Shaping a minibinder against EthD

The target was the ethyl tert-butyl ether degradation protein EthD from Chloroflexota, or possibly one domain of it.

Target sequence: MAKMRILNIVGTDCPENEAKFDKWYNEVHIPLLFKYKGLKKVTRYRLMTASQGQGAKFLAIYEYDDKAAMDAFPNSPEFKAAIDEMNGTWKDNMFQIIWAANYQPIKTWER

Starting binder: MKKKKLTKKEKILERIERARRFFSQIYLFSQGPSDNPSEELKEFLDKKLEKFVKEELKKLLKE

Predicted complex (target, then binder):
Amino acid sequence: MAKMRILNIVGTDCPENEAKFDKWYNEVHIPLLFKYKGLKKVTRYRLMTASQGQGAKFLAIYEYDDKAAMDAFPNSPEFKAAIDEMNGTWKDNMFQIIWAANYQPIKTWER
Amino acid sequence: MKKKKLTKKEKILERIERARRFFSQIYLFSQGPSDNPSEELKEFLDKKLEKFVKEELKKLLKE
């Protein structure tokens, strides 16, 4: 029932301009990234609480059907276009990428 | 007195250092987790950073 995908997870923060960052991410960044057909789903989360060591205010979970789709994304024209737009918009007040990781699925349990 | 009022030169250098850090983070977090990192992305980012740095440095020549 549950779709089991490769995850790329990215933690970010922008304390100097959080409202601009959040709006830009939703309205500009994700739509550009989604032009790449290998990207199947993106879910964004805001940090509620954390134990010690959690440094990212925002989390984005990017989902791919397989490793090949994920590995090809950085070479794609869609990724390069998104990076170009991002570098232009944030050239003077850059946000922070705190951590990232790739995960493959093991198993899903649902109620 | 801390660097509350930066000179034009100091502002340009600060922007360059922030850009270096930003591009490094982009590569690290898009390719550092990968066991098959992209040399094309590295070259793409390196060229973008080089262009940005050159454009910032030209501002010092326009006095």

The starting design was a helical minibinder of 63 residues with no well-defined position on the target. No binding was measured here, and every structure and outcome is a prediction. Each step compared a mutated binder with the parent, the best design up to that point.

1. With F44T/F52Y in place, the binder was predicted to underperform the parent. Its second helix lost one aromatic ring and gained a hydroxyl on another, becoming less hydrophobic. Neither version docked reliably, so no contact explained the decline, and the parent stayed.

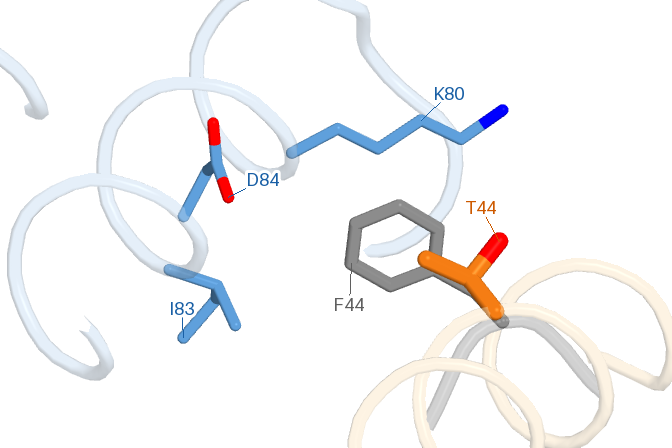
Binder mutation F44T, with the old side chain in gray, the new one in orange and target residues K80, I83 and D84 in blue. Only one of the repeated predictions is pictured each time, with dashes for its possible hydrogen bonds; the text counts only contacts that most of the models share.

2. Predicted engagement of the target by the Q31W/S38K variant was essentially unchanged. The new loop tryptophan and the second-helix lysine both rested against target P74, whereas the parent had no settled contacts. This brought no clear advantage, and the pair was not kept.

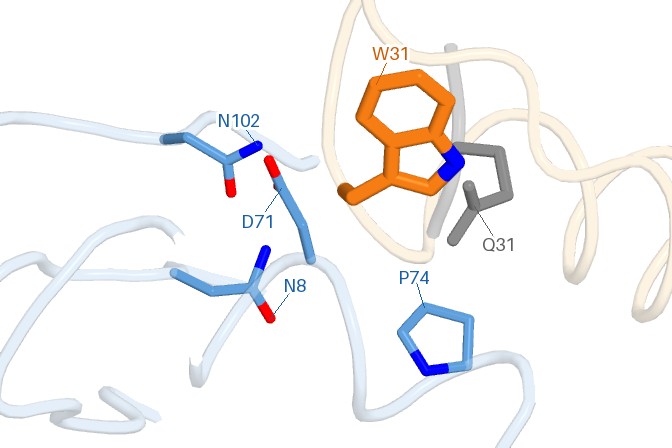
Q31W with target N8, D71, P74 and N102, the old binder overlaid on the new pose.

3. When I26A/L49F was introduced, modelled binding weakened. One hydrophobic side chain shrank in the first helix while another grew in the second. That may have upset their packing, but neither design had a dependable pose to judge from. Both mutations were dropped.

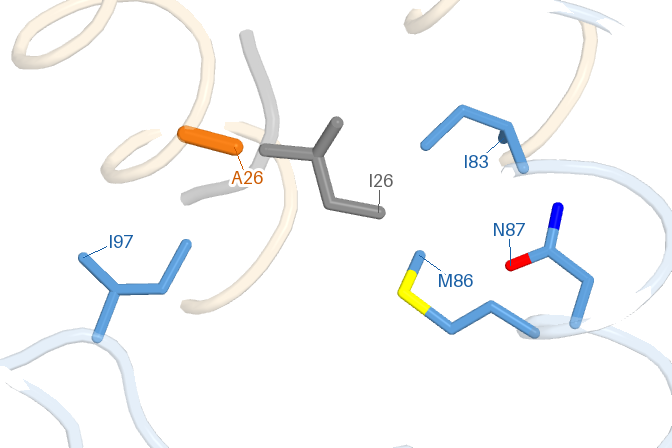
I26A with target I83, M86, N87 and I97.

4. The binder bearing R18Q/L41D was predicted to engage the target less tightly than the parent. The first helix lost a positive charge, and the second traded a leucine for an acid. Placement remained uncertain, leaving the cause open, and the parent was retained.

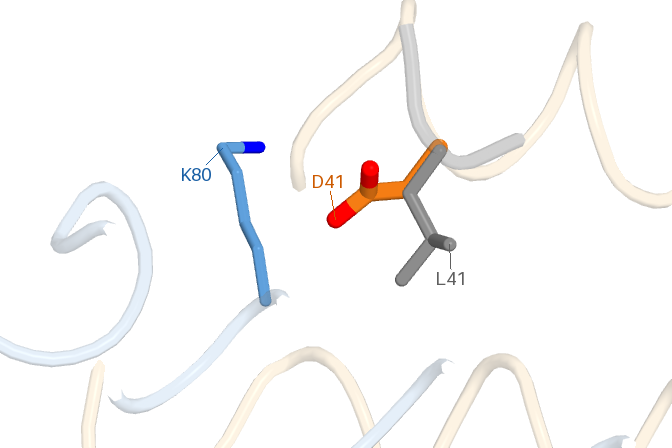
L41D with target K80, the old binder overlaid on the new pose.

5. F23V/L41H probably left the binder with a looser predicted hold. It removed a ring from the first helix and again made position 41 more polar. No trustworthy interface emerged to explain the loss, and the pair was discarded.

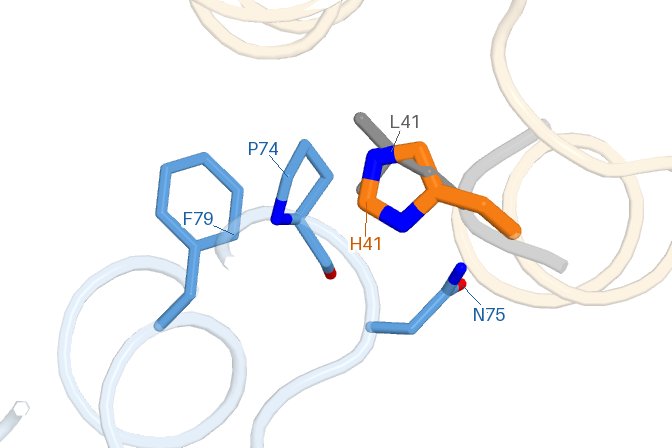
L41H with target P74, N75 and F79.

6. With F23Y/F44L in place, the binder appeared to match the parent in computed binding. Position 23 stayed aromatic and position 44 hydrophobic, which may be why the changes were tolerated. The binder still lacked a clear docking site, and the parent stood.

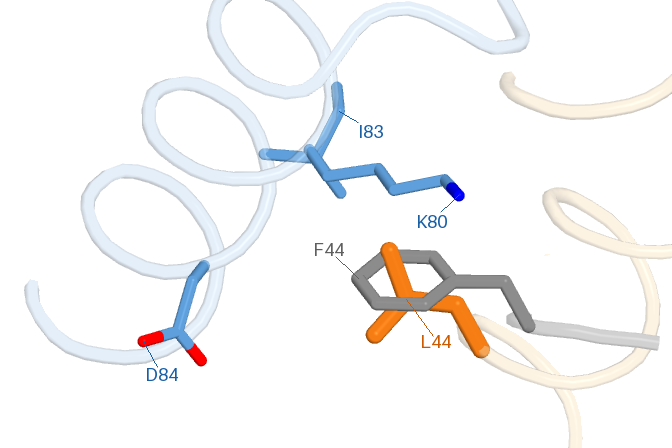
F44L with target K80, I83 and D84.

7. Modelled engagement by the R15Y/F29N variant waned. Within the first helix, a charged residue became aromatic and an aromatic one became small and polar. With no reliable contacts before or after, neither could be blamed, and neither was kept.

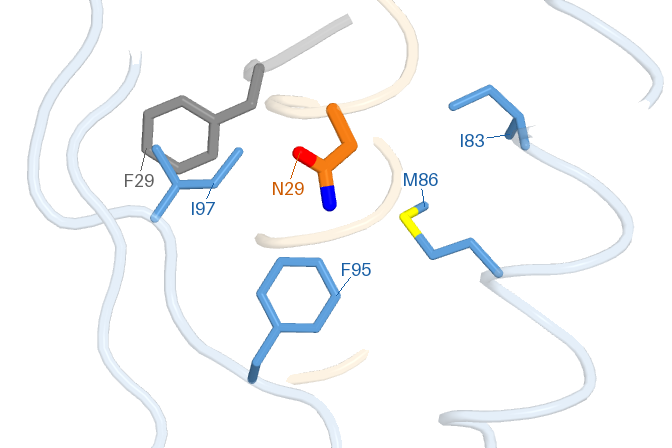
F29N with target I83, M86, F95 and I97, the old binder overlaid on the new pose.

8. When F22Q/L45Q was introduced, predicted binding weakened. Each helix exchanged a hydrophobic side chain for an amide, plausibly reducing the surface available for burial. The pose remained unresolved, and the starting design continued as parent.

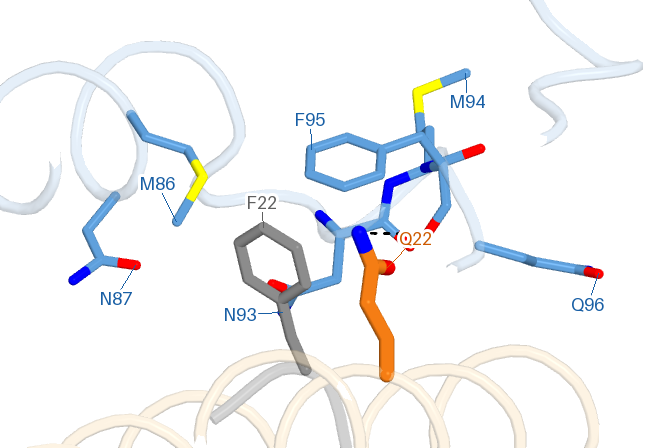
F22Q with target M86, N87 and N93 through Q96.

9. The binder bearing R18K/P33A was expected to engage the target about as tightly as the parent. Lysine preserved a first-helix charge, while alanine lifted a proline's constraint on the loop. The binder's position was no clearer, and the pair was set aside.

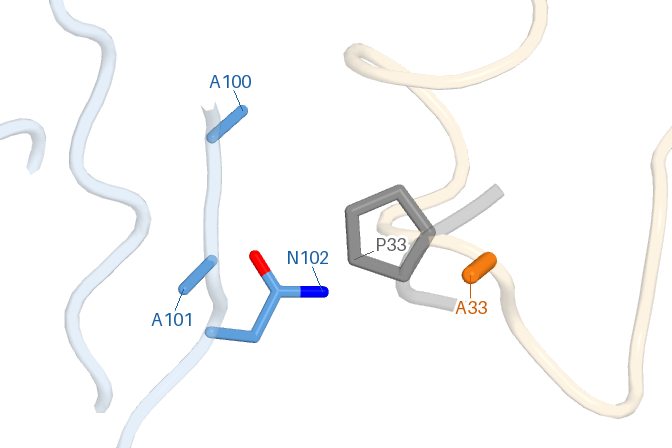
P33A with target A100, A101 and N102.

10. F22M/K48Q left the binder holding the target far more tightly in the predictions, and a defined pose appeared. On the first helix, M22 lay against target W90, F95, Q96 and I97, a largely hydrophobic patch that a flexible methionine may fit better than a rigid ring. On the second, Q48 leaned on target I83 and hydrogen-bonded to D84 and N87, with a backbone hydrogen bond to N87 as well. An amide can both donate and accept hydrogen bonds, which suits those partners. The credit could not be divided between the mutations, and both entered the new parent.

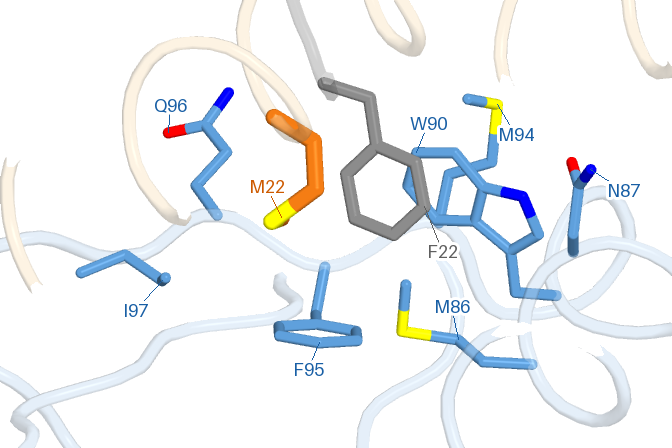
F22M with target M86, N87, W90 and M94 through I97.

11. With Q31T/Q48I in place, the binder was predicted to fall far short of the parent, and its pose became uncertain. Loop residue Q31 had made no lasting target contact, so the likelier cause was isoleucine's inability to reproduce Q48's side-chain hydrogen bonds to target D84 and N87. The pair was rejected.

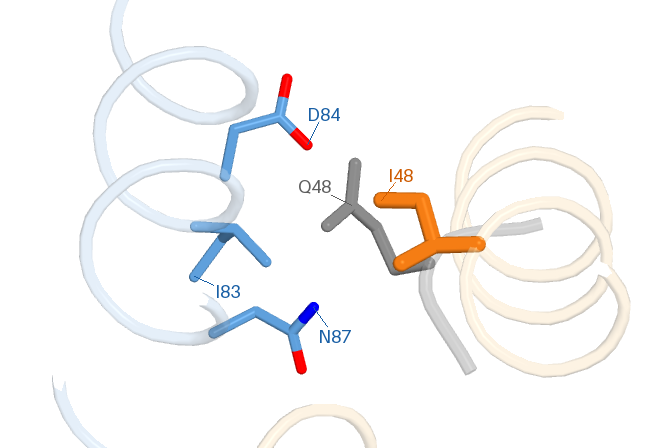
Q48I with target I83, D84 and N87.

12. Computed engagement by the F44K/K51R variant fell sharply. On the parent's second helix, F44 had rested on target K80 and I83, and K51 had formed a salt bridge with target D84. The variant no longer docked reliably and was dropped. Arginine preserved the charge at 51, so suspicion fell mainly on replacing a hydrophobic ring with a positive charge beside target K80.

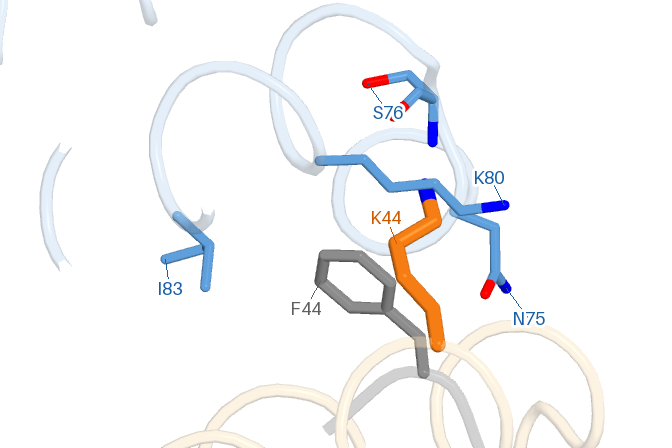
F44K with target N75, S76, K80 and I83, the variant overlaid on the parent's pose.

13. When Q48N/F52I was introduced, predicted binding weakened greatly. The shorter N48 kept the hydrogen bonds to target D84 and N87 but no longer reached I83. Binder F52 had covered target N87, W90 and M94, whereas I52 met N87 and K91. The first helix also lost contacts with target W90 and M94 while gaining others. Reduced hydrophobic packing may have outweighed those gains, and the parent stayed.

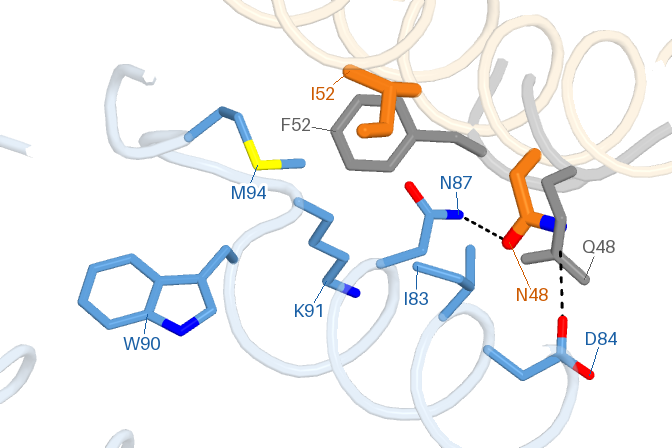
Q48N/F52I with target I83, D84, N87, W90, K91 and M94.

14. The binder bearing P37E/E55N was predicted to engage the target more tightly than the parent. Neither second-helix position had touched the target consistently. Now E37 made a backbone hydrogen bond to target N75, and N55 bonded to the backbone of target K91, perhaps securing the helix at two distant points. On the first helix, R15 and R18 picked up target N93, while A19 and M22 lost touch with target W90. Both mutations were carried forward.

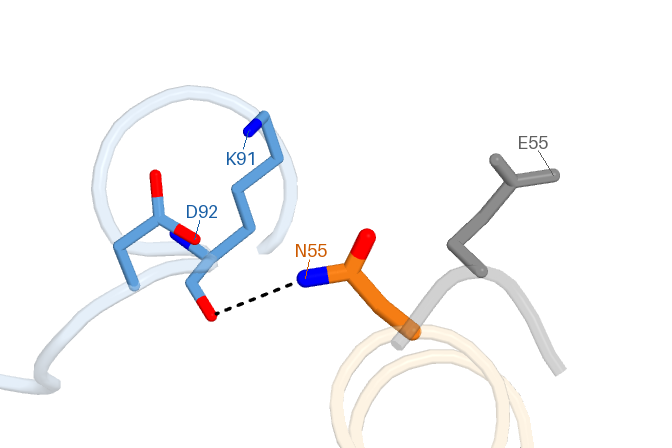
E55N with target K91 and D92.

15. M22A/F23T left the binder with a far weaker predicted hold and no dependable pose. M22 had spanned target M94, F95, Q96 and I97, and F23 had rested on target N87. The two smaller side chains presumably could not fill that space, and the parent was retained.

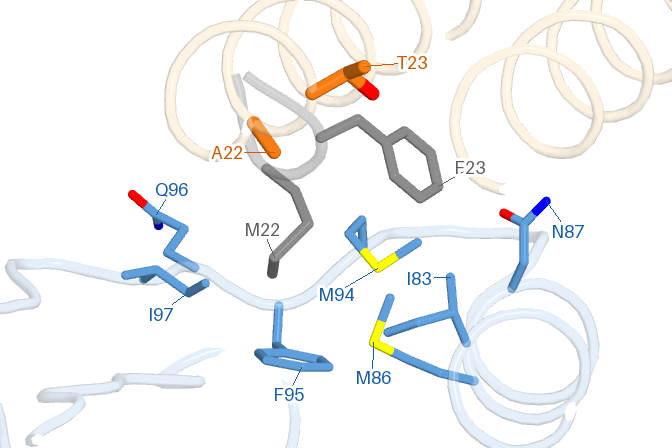
M22A/F23T with target I83, M86, N87 and M94 through I97, the variant overlaid on the parent's pose.

16. With F29I/E39K in place, the binder was predicted to outbind the parent. F29 had touched target N8, V10, I97 and A100. I29 instead lay along target A100, A101 and N102, keeping the backbone hydrogen bond to N102. The branched side chain may fit this strand better. Position 39 made no persistent target contact in either form, although its charge reversal could also have helped. This variant became the parent.

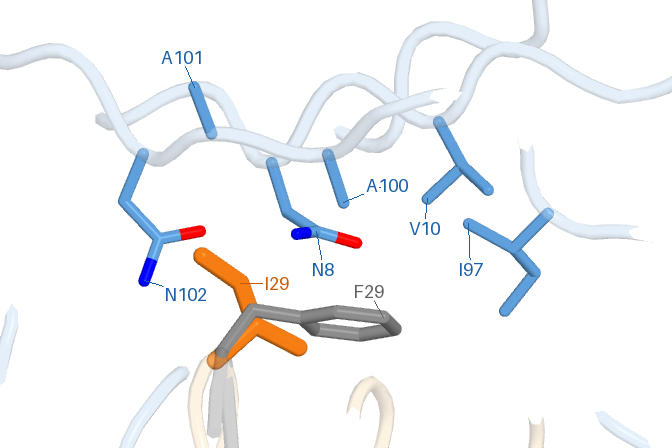
F29I with target N8, V10, I97 and A100 through N102.

17. Predicted engagement by the R15K/L41K variant waned. The contacts offered little explanation: K15 kept arginine's links to target D92 and N93, and K41 kept leucine's to P74 and N75. Elsewhere, binder I26 shifted from target F79 to I97. Partly burying a charge at 41 may have been costly, consistent with the earlier losses involving aspartate and histidine there. The pair was not kept.

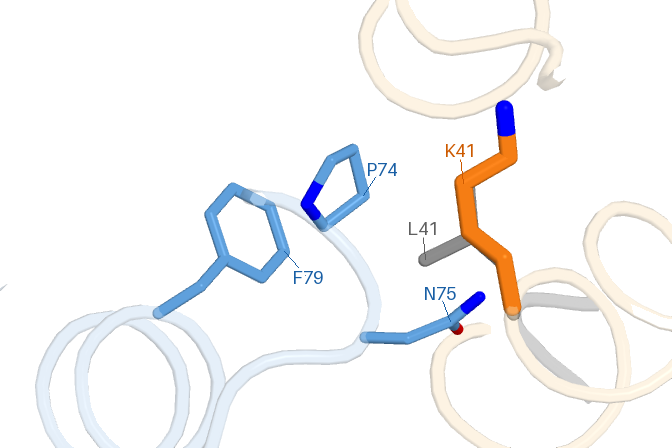
L41K with target P74, N75 and F79.

The best design came from step 16. It carried F22M/F29I/P37E/E39K/K48Q/E55N, had a well-defined interface and was predicted to bind far better than the start.

Final binder: MKKKKLTKKEKILERIERARRMFSQIYLISQGPSDNESKELKEFLDKQLEKFVKNELKKLLKE

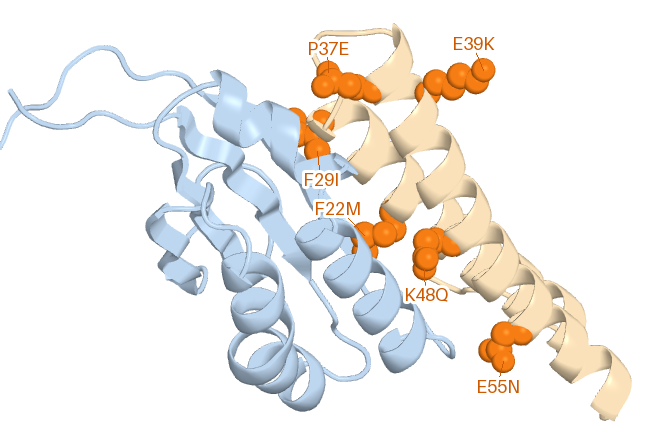
The final complex, with the target in pale blue, the binder in pale orange and side chains that differ from the start as orange spheres.

What did EthD want from a binder? Mutations always came in pairs, so preferences at single positions are inferences. On the first helix, the predictions favored a flexible hydrophobic residue at 22 against target M94 through I97, a branched one at 29 against target A100 through N102, and an aromatic ring at 23 beside target N87. On the second, they favored leucine at 41 against target P74, a hydrophobic residue at 44 against K80 and I83, and phenylalanine at 52 against K91 and M94. Glutamine at 48 offered both the reach to touch target I83 and the amide to bond with D84 and N87.

Polar contacts surrounded this packing. Binder R15 and R18 engaged the target loop around N93, E37 and N55 added hydrogen bonds, and R18, E40, K51 and K59 formed salt bridges with target E16, K80, D84 and D92, respectively. The predictions argued against small or polar residues at 22, losing the rings at 23 or 52, polar or charged residues at 41 and 44, and a shorter or nonpolar side chain at 48.